Redesigning a minibinder against an ACT domain-containing protein

The target is an ACT domain-containing protein from Rhodospirillales.

Target sequence: MSDDVQSTVSVRFMLDADVAPGLLSRLLQPYAKRDLVPDRMWSHRAGDILHVEIAMEAMPAEYVHVVEGNLRQVVGVRNVVRIARPCLRQVA

Starting minibinder: SKEEEIIELIKELEELIENNDLSEEIRDSVEFMLSFLFESSDDEISEDDAIKYLKFGLNVVKSYINQ

Every structure and binding outcome here is a computed prediction, and none has been measured.

1. The first mutant combines F36W, E44A and K52E. The binder's F36, on helix 2, rests against target I83 and A84, its loop residue E44 has no lasting contact, and its K52, on helix 3, sits near the like-charged target R72. The result is a large predicted loss. The mutant cannot be placed reliably on the target, so no contacts explain the loss, and no single replacement can be blamed.

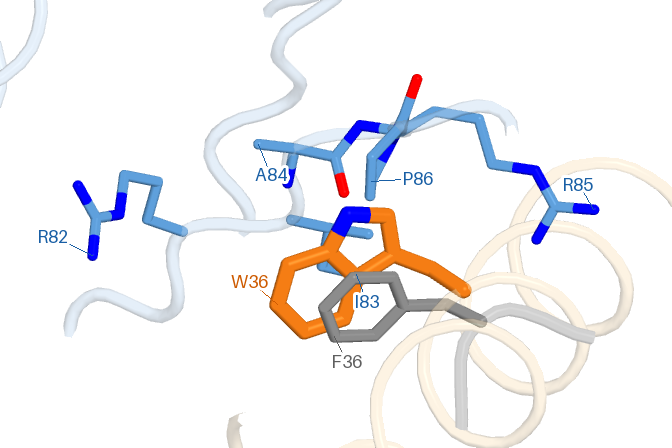
F36W laid onto the parent's pose, with the old side chain in gray, the new one in orange and target residues R82 to P86 in blue. The close-ups each come from a single predicted structure, whose polar contacts are dashed; the description keeps to bonds found in a majority of the models.

2. Y64N replaces a helix 3 tyrosine that lies against target H44. Predicted affinity is lower. The asparagine still touches H44 and adds a hydrogen bond to it, while binder F32 loses contact with target R85. A small amide probably cannot make up for the broad surface of an aromatic ring.

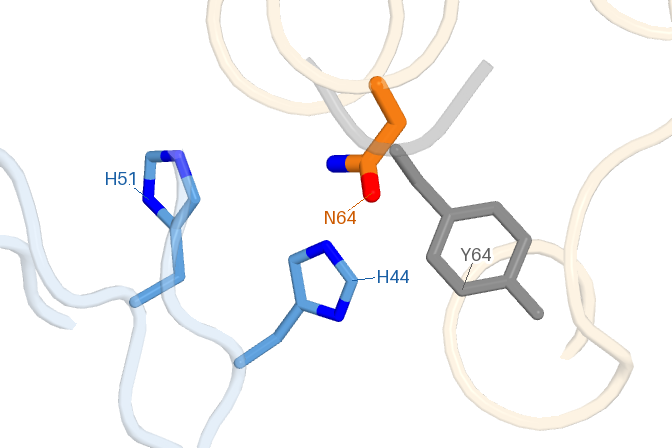
Y64N beside target H44 and H51.

3. E25W, E39Q and N59Q come together. On helix 2, binder E25 leans on target W42 and binder E39 forms a salt bridge with target R85. On helix 3, N59 only grazes target D16 and H51. The combination is predicted to destabilize the complex severely, and no dependable binding arrangement emerges. Removing the charge that pairs with R85 may contribute, but its effect cannot be separated from the others.

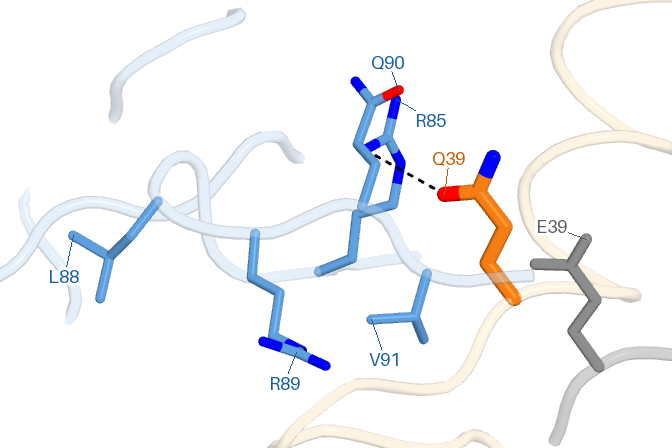
E39Q with target R85 and the stretch from L88 to V91.

4. F56W enlarges a helix 3 ring that sits against target M14, L15, D16, N79 and V81. This is a predicted gain, and the mutant becomes the parent sequence. The tryptophan keeps the packing with target M14 and L15, reaches W42, and hydrogen bonds to D16 and the backbone of L15. An indole offers more surface than phenylalanine, plus an NH donor, which likely suits this partly hydrophobic, partly polar patch.

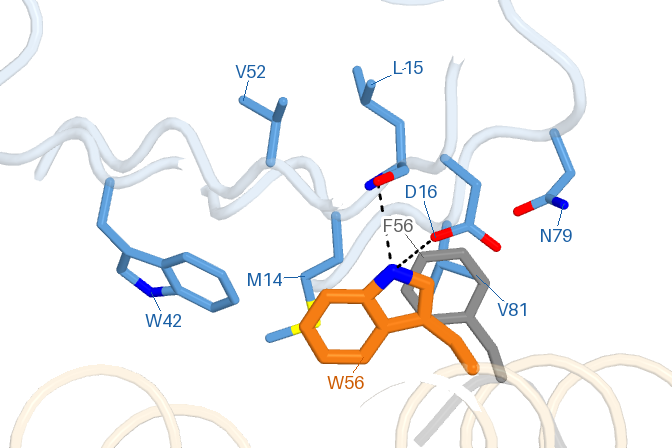
F56W among target M14, L15, D16, W42 and V81.

5. F32Y adds a hydroxyl to a helix 2 ring that currently contacts target R12 and I83. Predicted affinity is higher, so Y32 joins W56 in the parent sequence. The tyrosine holds those contacts and extends to target R85. Its extra length and polar tip plausibly make it a better neighbor for arginines.

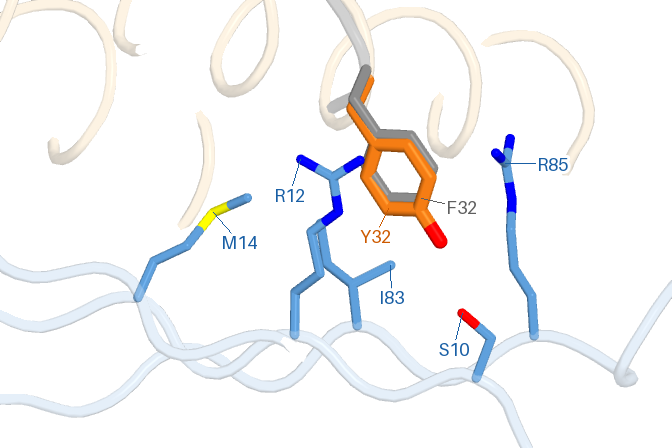
F32Y with target R12, I83 and R85.

6. This mutant carries Y32F, M33L and Y64E. In the parent sequence, Y32 touches target R12, I83 and R85, its helix 2 neighbor M33 meets target I83, and Y64 lies on target H44. A large predicted loss follows. F32 no longer reaches target R85, L33 merely brushes target M14 and I83, and E64 stays against target H44. Binder S35 also loses its hydrogen bond to R85. Undoing the favorable F32Y probably accounts for some of the loss, and thinner packing at the other sites may add to it.

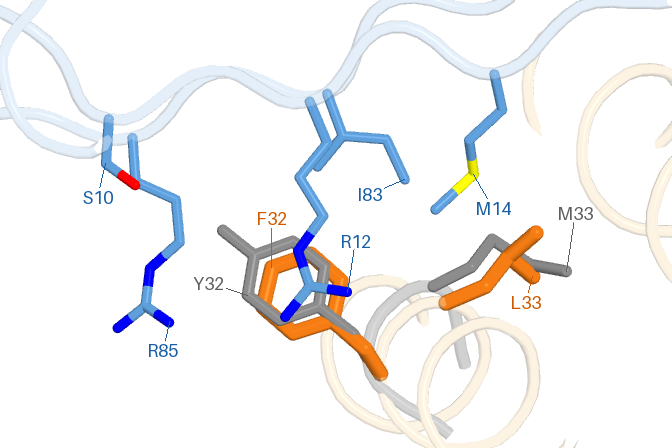
Y32F and M33L facing target R12, M14, I83 and R85.

7. Y64N returns, now alongside Y32 and W56, again replacing the ring that rests on target H44. It is predicted to destabilize the complex here too. The asparagine hydrogen bonds to H44 but no longer packs against it. The same outcome in both backgrounds suggests that ring packing is worth more at this site than a hydrogen bond.

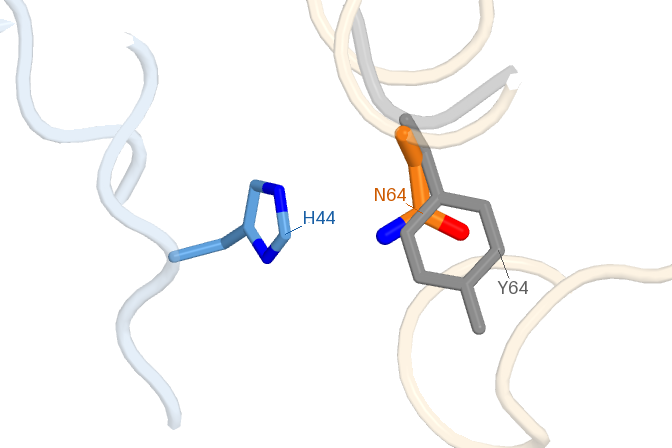
Y64N next to target H44.

8. D28Y, S35D and F36I all fall on helix 2. Binder D28 makes a salt bridge with target R12 while lying near the like-charged target E53, binder S35 hydrogen bonds to target R85, and binder F36 covers target I83 and R85. Predicted affinity is much lower. The binder shifts, leaving Y28 skimming target R40, D35 without a stable partner and I36 against target R12. Binder S29 loses its hydrogen bonds to target W42 and E53. Together, the replacements appear to unseat helix 2.

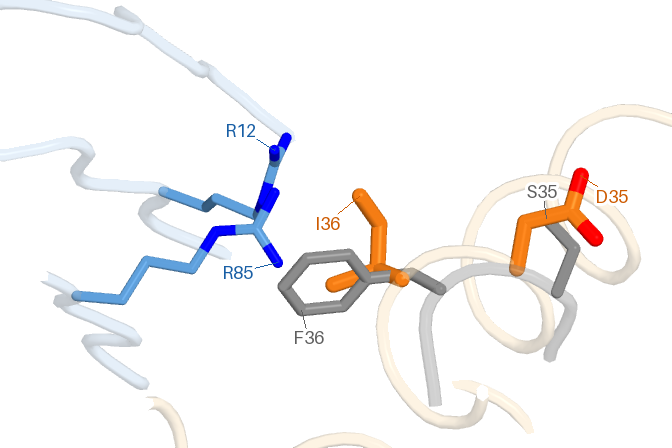
F36I and S35D near target R12 and R85, with the old binder laid onto the new pose.

9. N59L puts a hydrophobic side chain on helix 3, where the asparagine makes only glancing contact with target D16 and H51. The predicted loss is large. The leucine settles against target H51, and the contacts do not explain why the mutant fares so poorly.

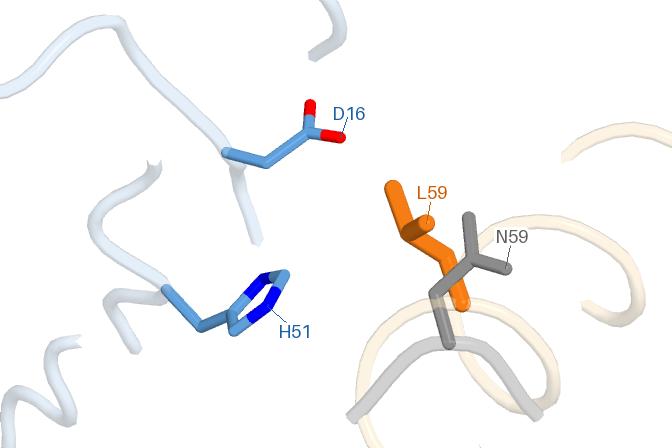
N59L alongside target D16 and H51.

10. Y64H exchanges the tyrosine on target H44 for a smaller, more polar ring. The outcome is a predicted loss. The histidine touches target H44, R45, A46 and H51, and binder E25 gains a hydrogen bond to H44. However, the hydrogen bonds from binder W56 to target D16 and from binder S63 to target H51 disappear. Touching more neighbors apparently does not offset the smaller ring and the disturbance along helix 3.

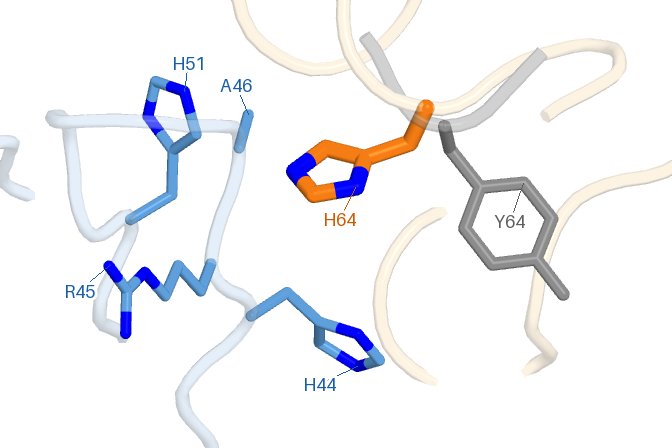
Y64H with target H44, R45, A46 and H51.

11. S63L replaces the helix 3 serine that hydrogen bonds to target H51. Predicted affinity is lower than that of the parent sequence. The leucine leans on target A46 instead, and binder W56 gains contact with target V81 but loses its bond to target D16. The new nonpolar contacts seem to be worth less than the polar ones given up.

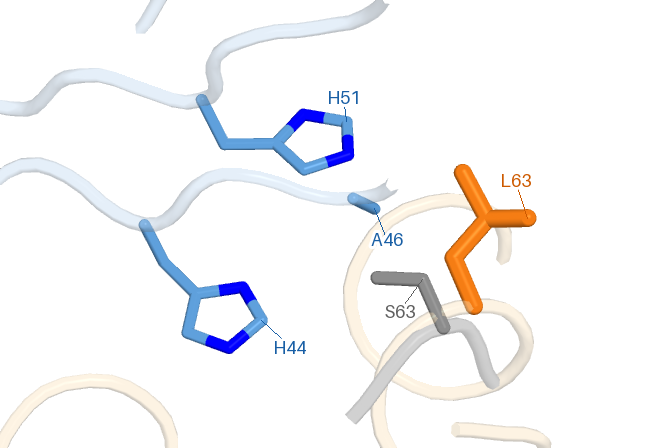
S63L near target H44, A46 and H51.

12. I26V, E39T and Y53F each shorten a side chain. On helix 2, I26 touches target W42 and H44, and E39 pairs with target R85. On helix 3, Y53 lies over target V81 and I83 and hydrogen bonds to the backbone of target R82. The mutant is predicted to destabilize the complex greatly. Its placement is too uncertain to read contacts from. Losing a methyl group, a charge and a hydroxyl at once may remove too much support, though their separate costs are unknown.

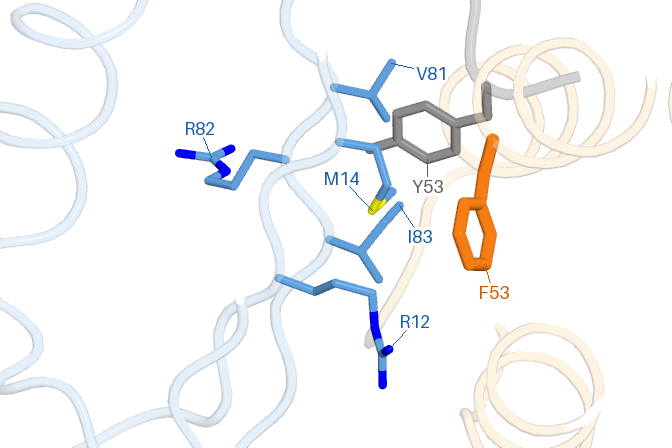
Y53F with target R12, M14, V81, R82 and I83.

13. F36L swaps the helix 2 ring that covers target I83 and R85 for a branched aliphatic side chain. On its own, this brings a large predicted loss. The binder moves, L36 ends up against target R12, and binder D28 loses its salt bridge to that arginine. The move resembles the one in the mutant containing F36I, suggesting that hydrophobicity is not enough and that a flat ring helps hold the helix in place.

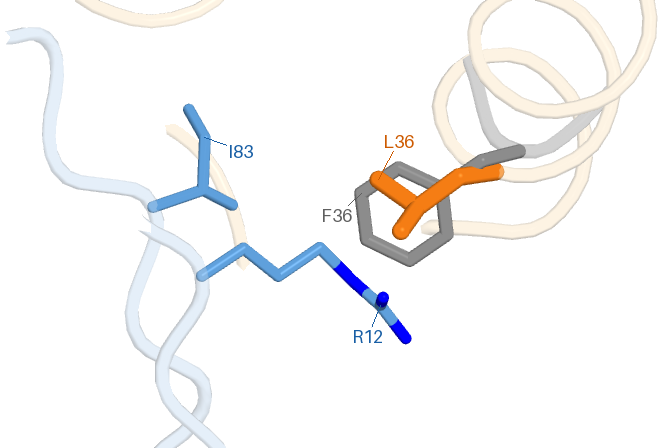
F36L near target R12 and I83, with the old binder laid onto the new pose.

14. Y64W puts a larger ring in place of the tyrosine resting on target H44. It is predicted to stabilize the complex and enters the parent sequence. The tryptophan stays on H44 while the binder repositions. Binder D28 trades its salt bridge with target R12 for one with target R40 and leaves the like-charged target E53. Binder E25 and Y32 gain backbone hydrogen bonds to target W42 and R12, respectively. Given the losses with asparagine and histidine, a broad aromatic face seems to suit this site, although the gain may partly come from the rearrangement.

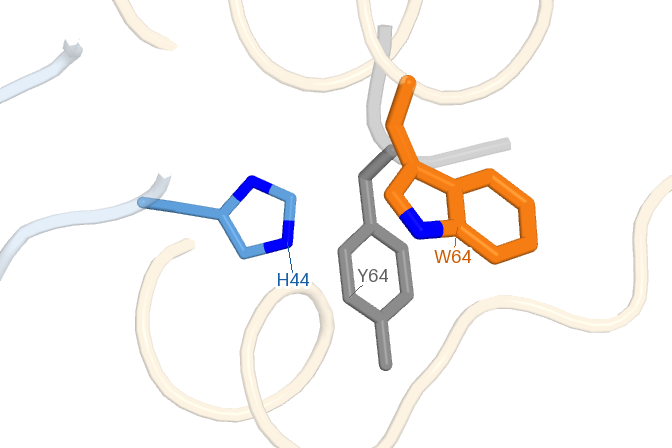
Y64W against target H44.

15. F36Y adds a hydroxyl to the ring that now touches target R12, I83 and R85. Predicted affinity is lower. The tyrosine keeps I83 and R85 but leaves R12, and the binder slips toward its earlier arrangement: its D28 returns to target R12 and E53, and its E25 and Y32 lose their new backbone bonds. The hydroxyl may fit poorly in the parent's pose, even though the same addition was favorable at binder position 32.

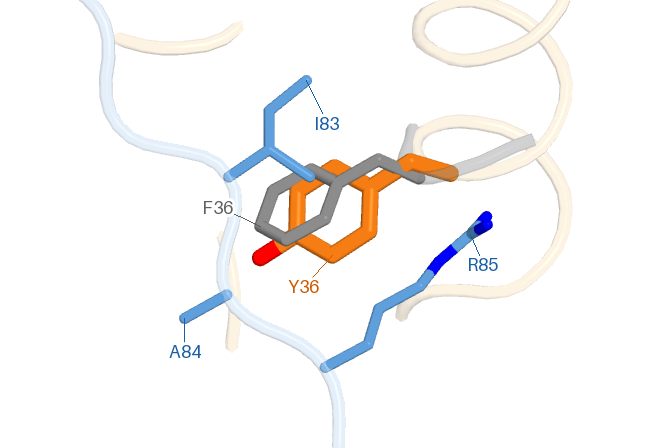
F36Y near target I83, A84 and R85, with the old binder laid onto the new pose.

16. Y32E, L37R and S63L are combined. Binder Y32 now hydrogen bonds to target R12 and nestles among target R12, R40, E53 and A55. Binder L37, on helix 2, has only faint contact with target I83, as does binder S63 with target A46 and H51. The mutant shows a large predicted loss, with no trustworthy bound structure. Trading a well-packed ring for a negative charge near target E53 is one plausible cause. L37R also adds positive charge near an arginine-rich surface, and S63L was unfavorable in an earlier parent sequence.

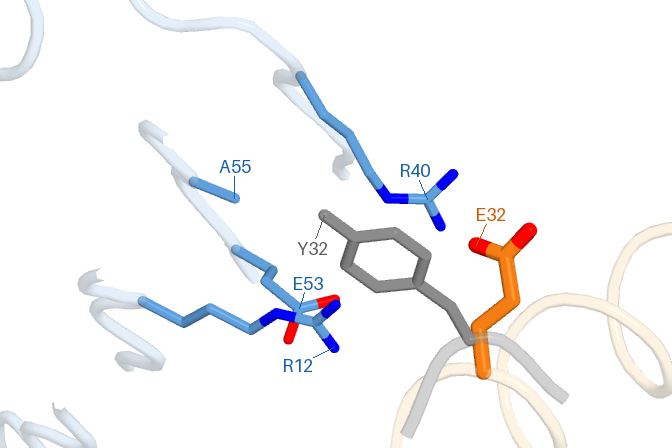
Y32E laid onto the parent's pose, among target R12, R40, E53 and A55.

17. E25N changes a helix 2 residue whose contact with the target is a backbone hydrogen bond to W42. Predicted affinity is essentially unchanged, and the parent sequence keeps E25. The asparagine retains that bond, adds hydrogen bonds to target W42 and the backbone of target S43, and packs against target W42 and H44. Losses elsewhere may cancel the benefit: binder I45 leaves target I83, binder Q67 leaves target A46, and binder W56 loses its bond to the backbone of target L15.

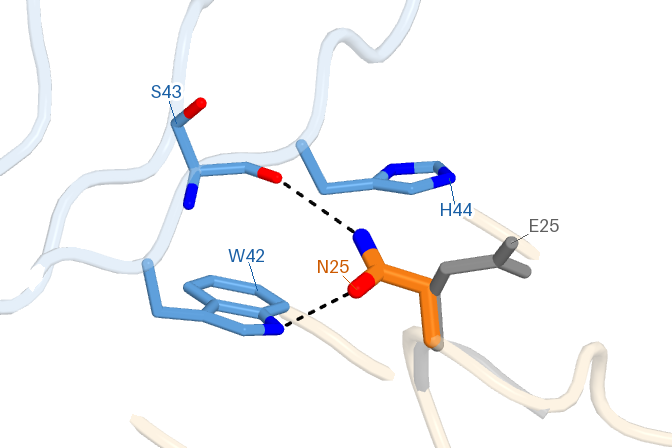
E25N beside target W42, S43 and H44.

18. E25N is now joined by D28E and K52A. In the parent sequence, E25 has its backbone bond to target W42, D28 pairs with target R40, and K52 hardly reaches target V81. The result is a predicted gain, and all three replacements are carried forward. N25 again bonds to target W42 and S43, E28 keeps the salt bridge with target R40, and A52 sits against target V81. The contacts lost with E25N alone survive. Since E25N was neutral by itself, the gain probably needs the longer acid at 28, the small uncharged residue at 52, or both, perhaps working with N25.

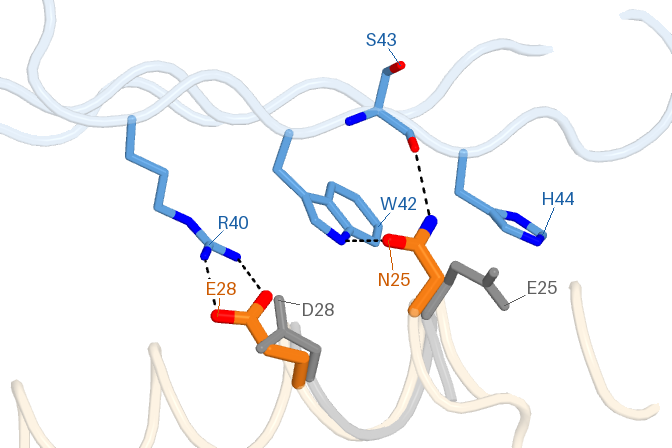
E25N and D28E along target R40, W42, S43 and H44.

19. Q67M replaces the binder's C-terminal glutamine, a loop residue that touches target A46. Predicted affinity stays about the same, so Q67 remains. The methionine rests on the same alanine, suggesting that this contact depends little on whether the side chain is polar.

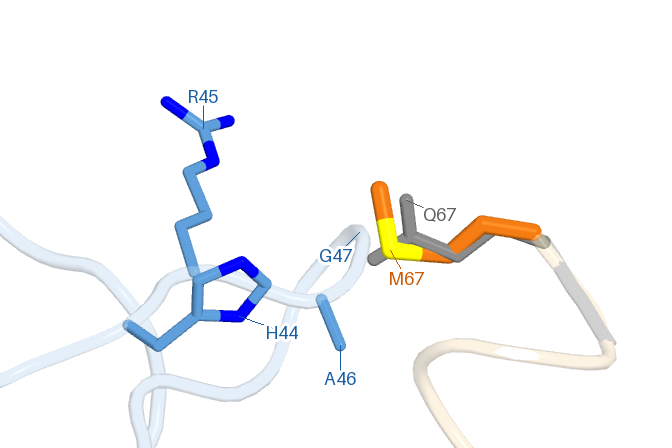
Q67M near target H44, R45, A46 and G47.

The best design overall is mutant 18, which carries E25N, D28E, F32Y, K52A, F56W and Y64W. Its predicted affinity is much higher than that of the starting minibinder, and its interface is modelled with confidence.

Final sequence: SKEEEIIELIKELEELIENNDLSENIRESVEYMLSFLFESSDDEISEDDAIAYLKWGLNVVKSWINQ

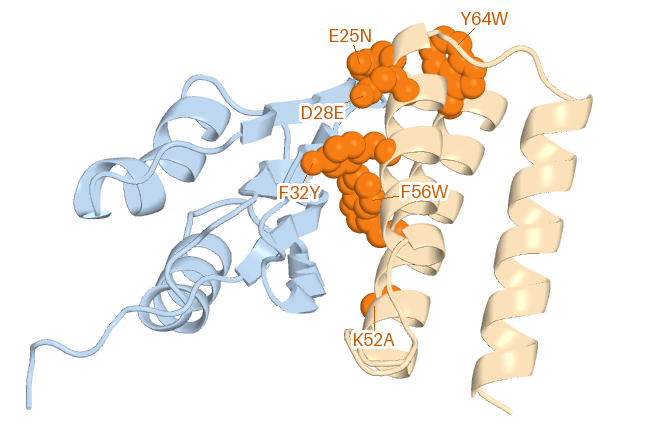
The whole final complex, with the target in pale blue, the binder in pale orange and the side chains that differ from the start as orange spheres.

Against this target, the predictions favor aromatic side chains from helices 2 and 3 laid across the target's strands. Tryptophan is preferred at binder position 56, where it packs against target M14, W42, H51 and V52 and hydrogen bonds to L15 and D16, and at binder position 64, over target H44. Binder position 32 does best with tyrosine, among target R12, R40, E53 and A55. Binder position 36 does best with phenylalanine, against target R12, I83 and R85. Binder Y53 also lies in the interface, bonding to target R12 and E53, though it was never changed alone.

Around these rings, the predictions favor a set of replacements that arrived together: asparagine at 25 for target W42 and S43, glutamate at 28 for target R40, and alanine at 52 against target V81. They disfavor leucine or tyrosine at binder position 36, smaller polar residues at 64, and leucine in place of the binder's polar N59 or S63. A new local contact is not enough to recommend a replacement, because its predicted value also depends on what happens to the rest of the interface.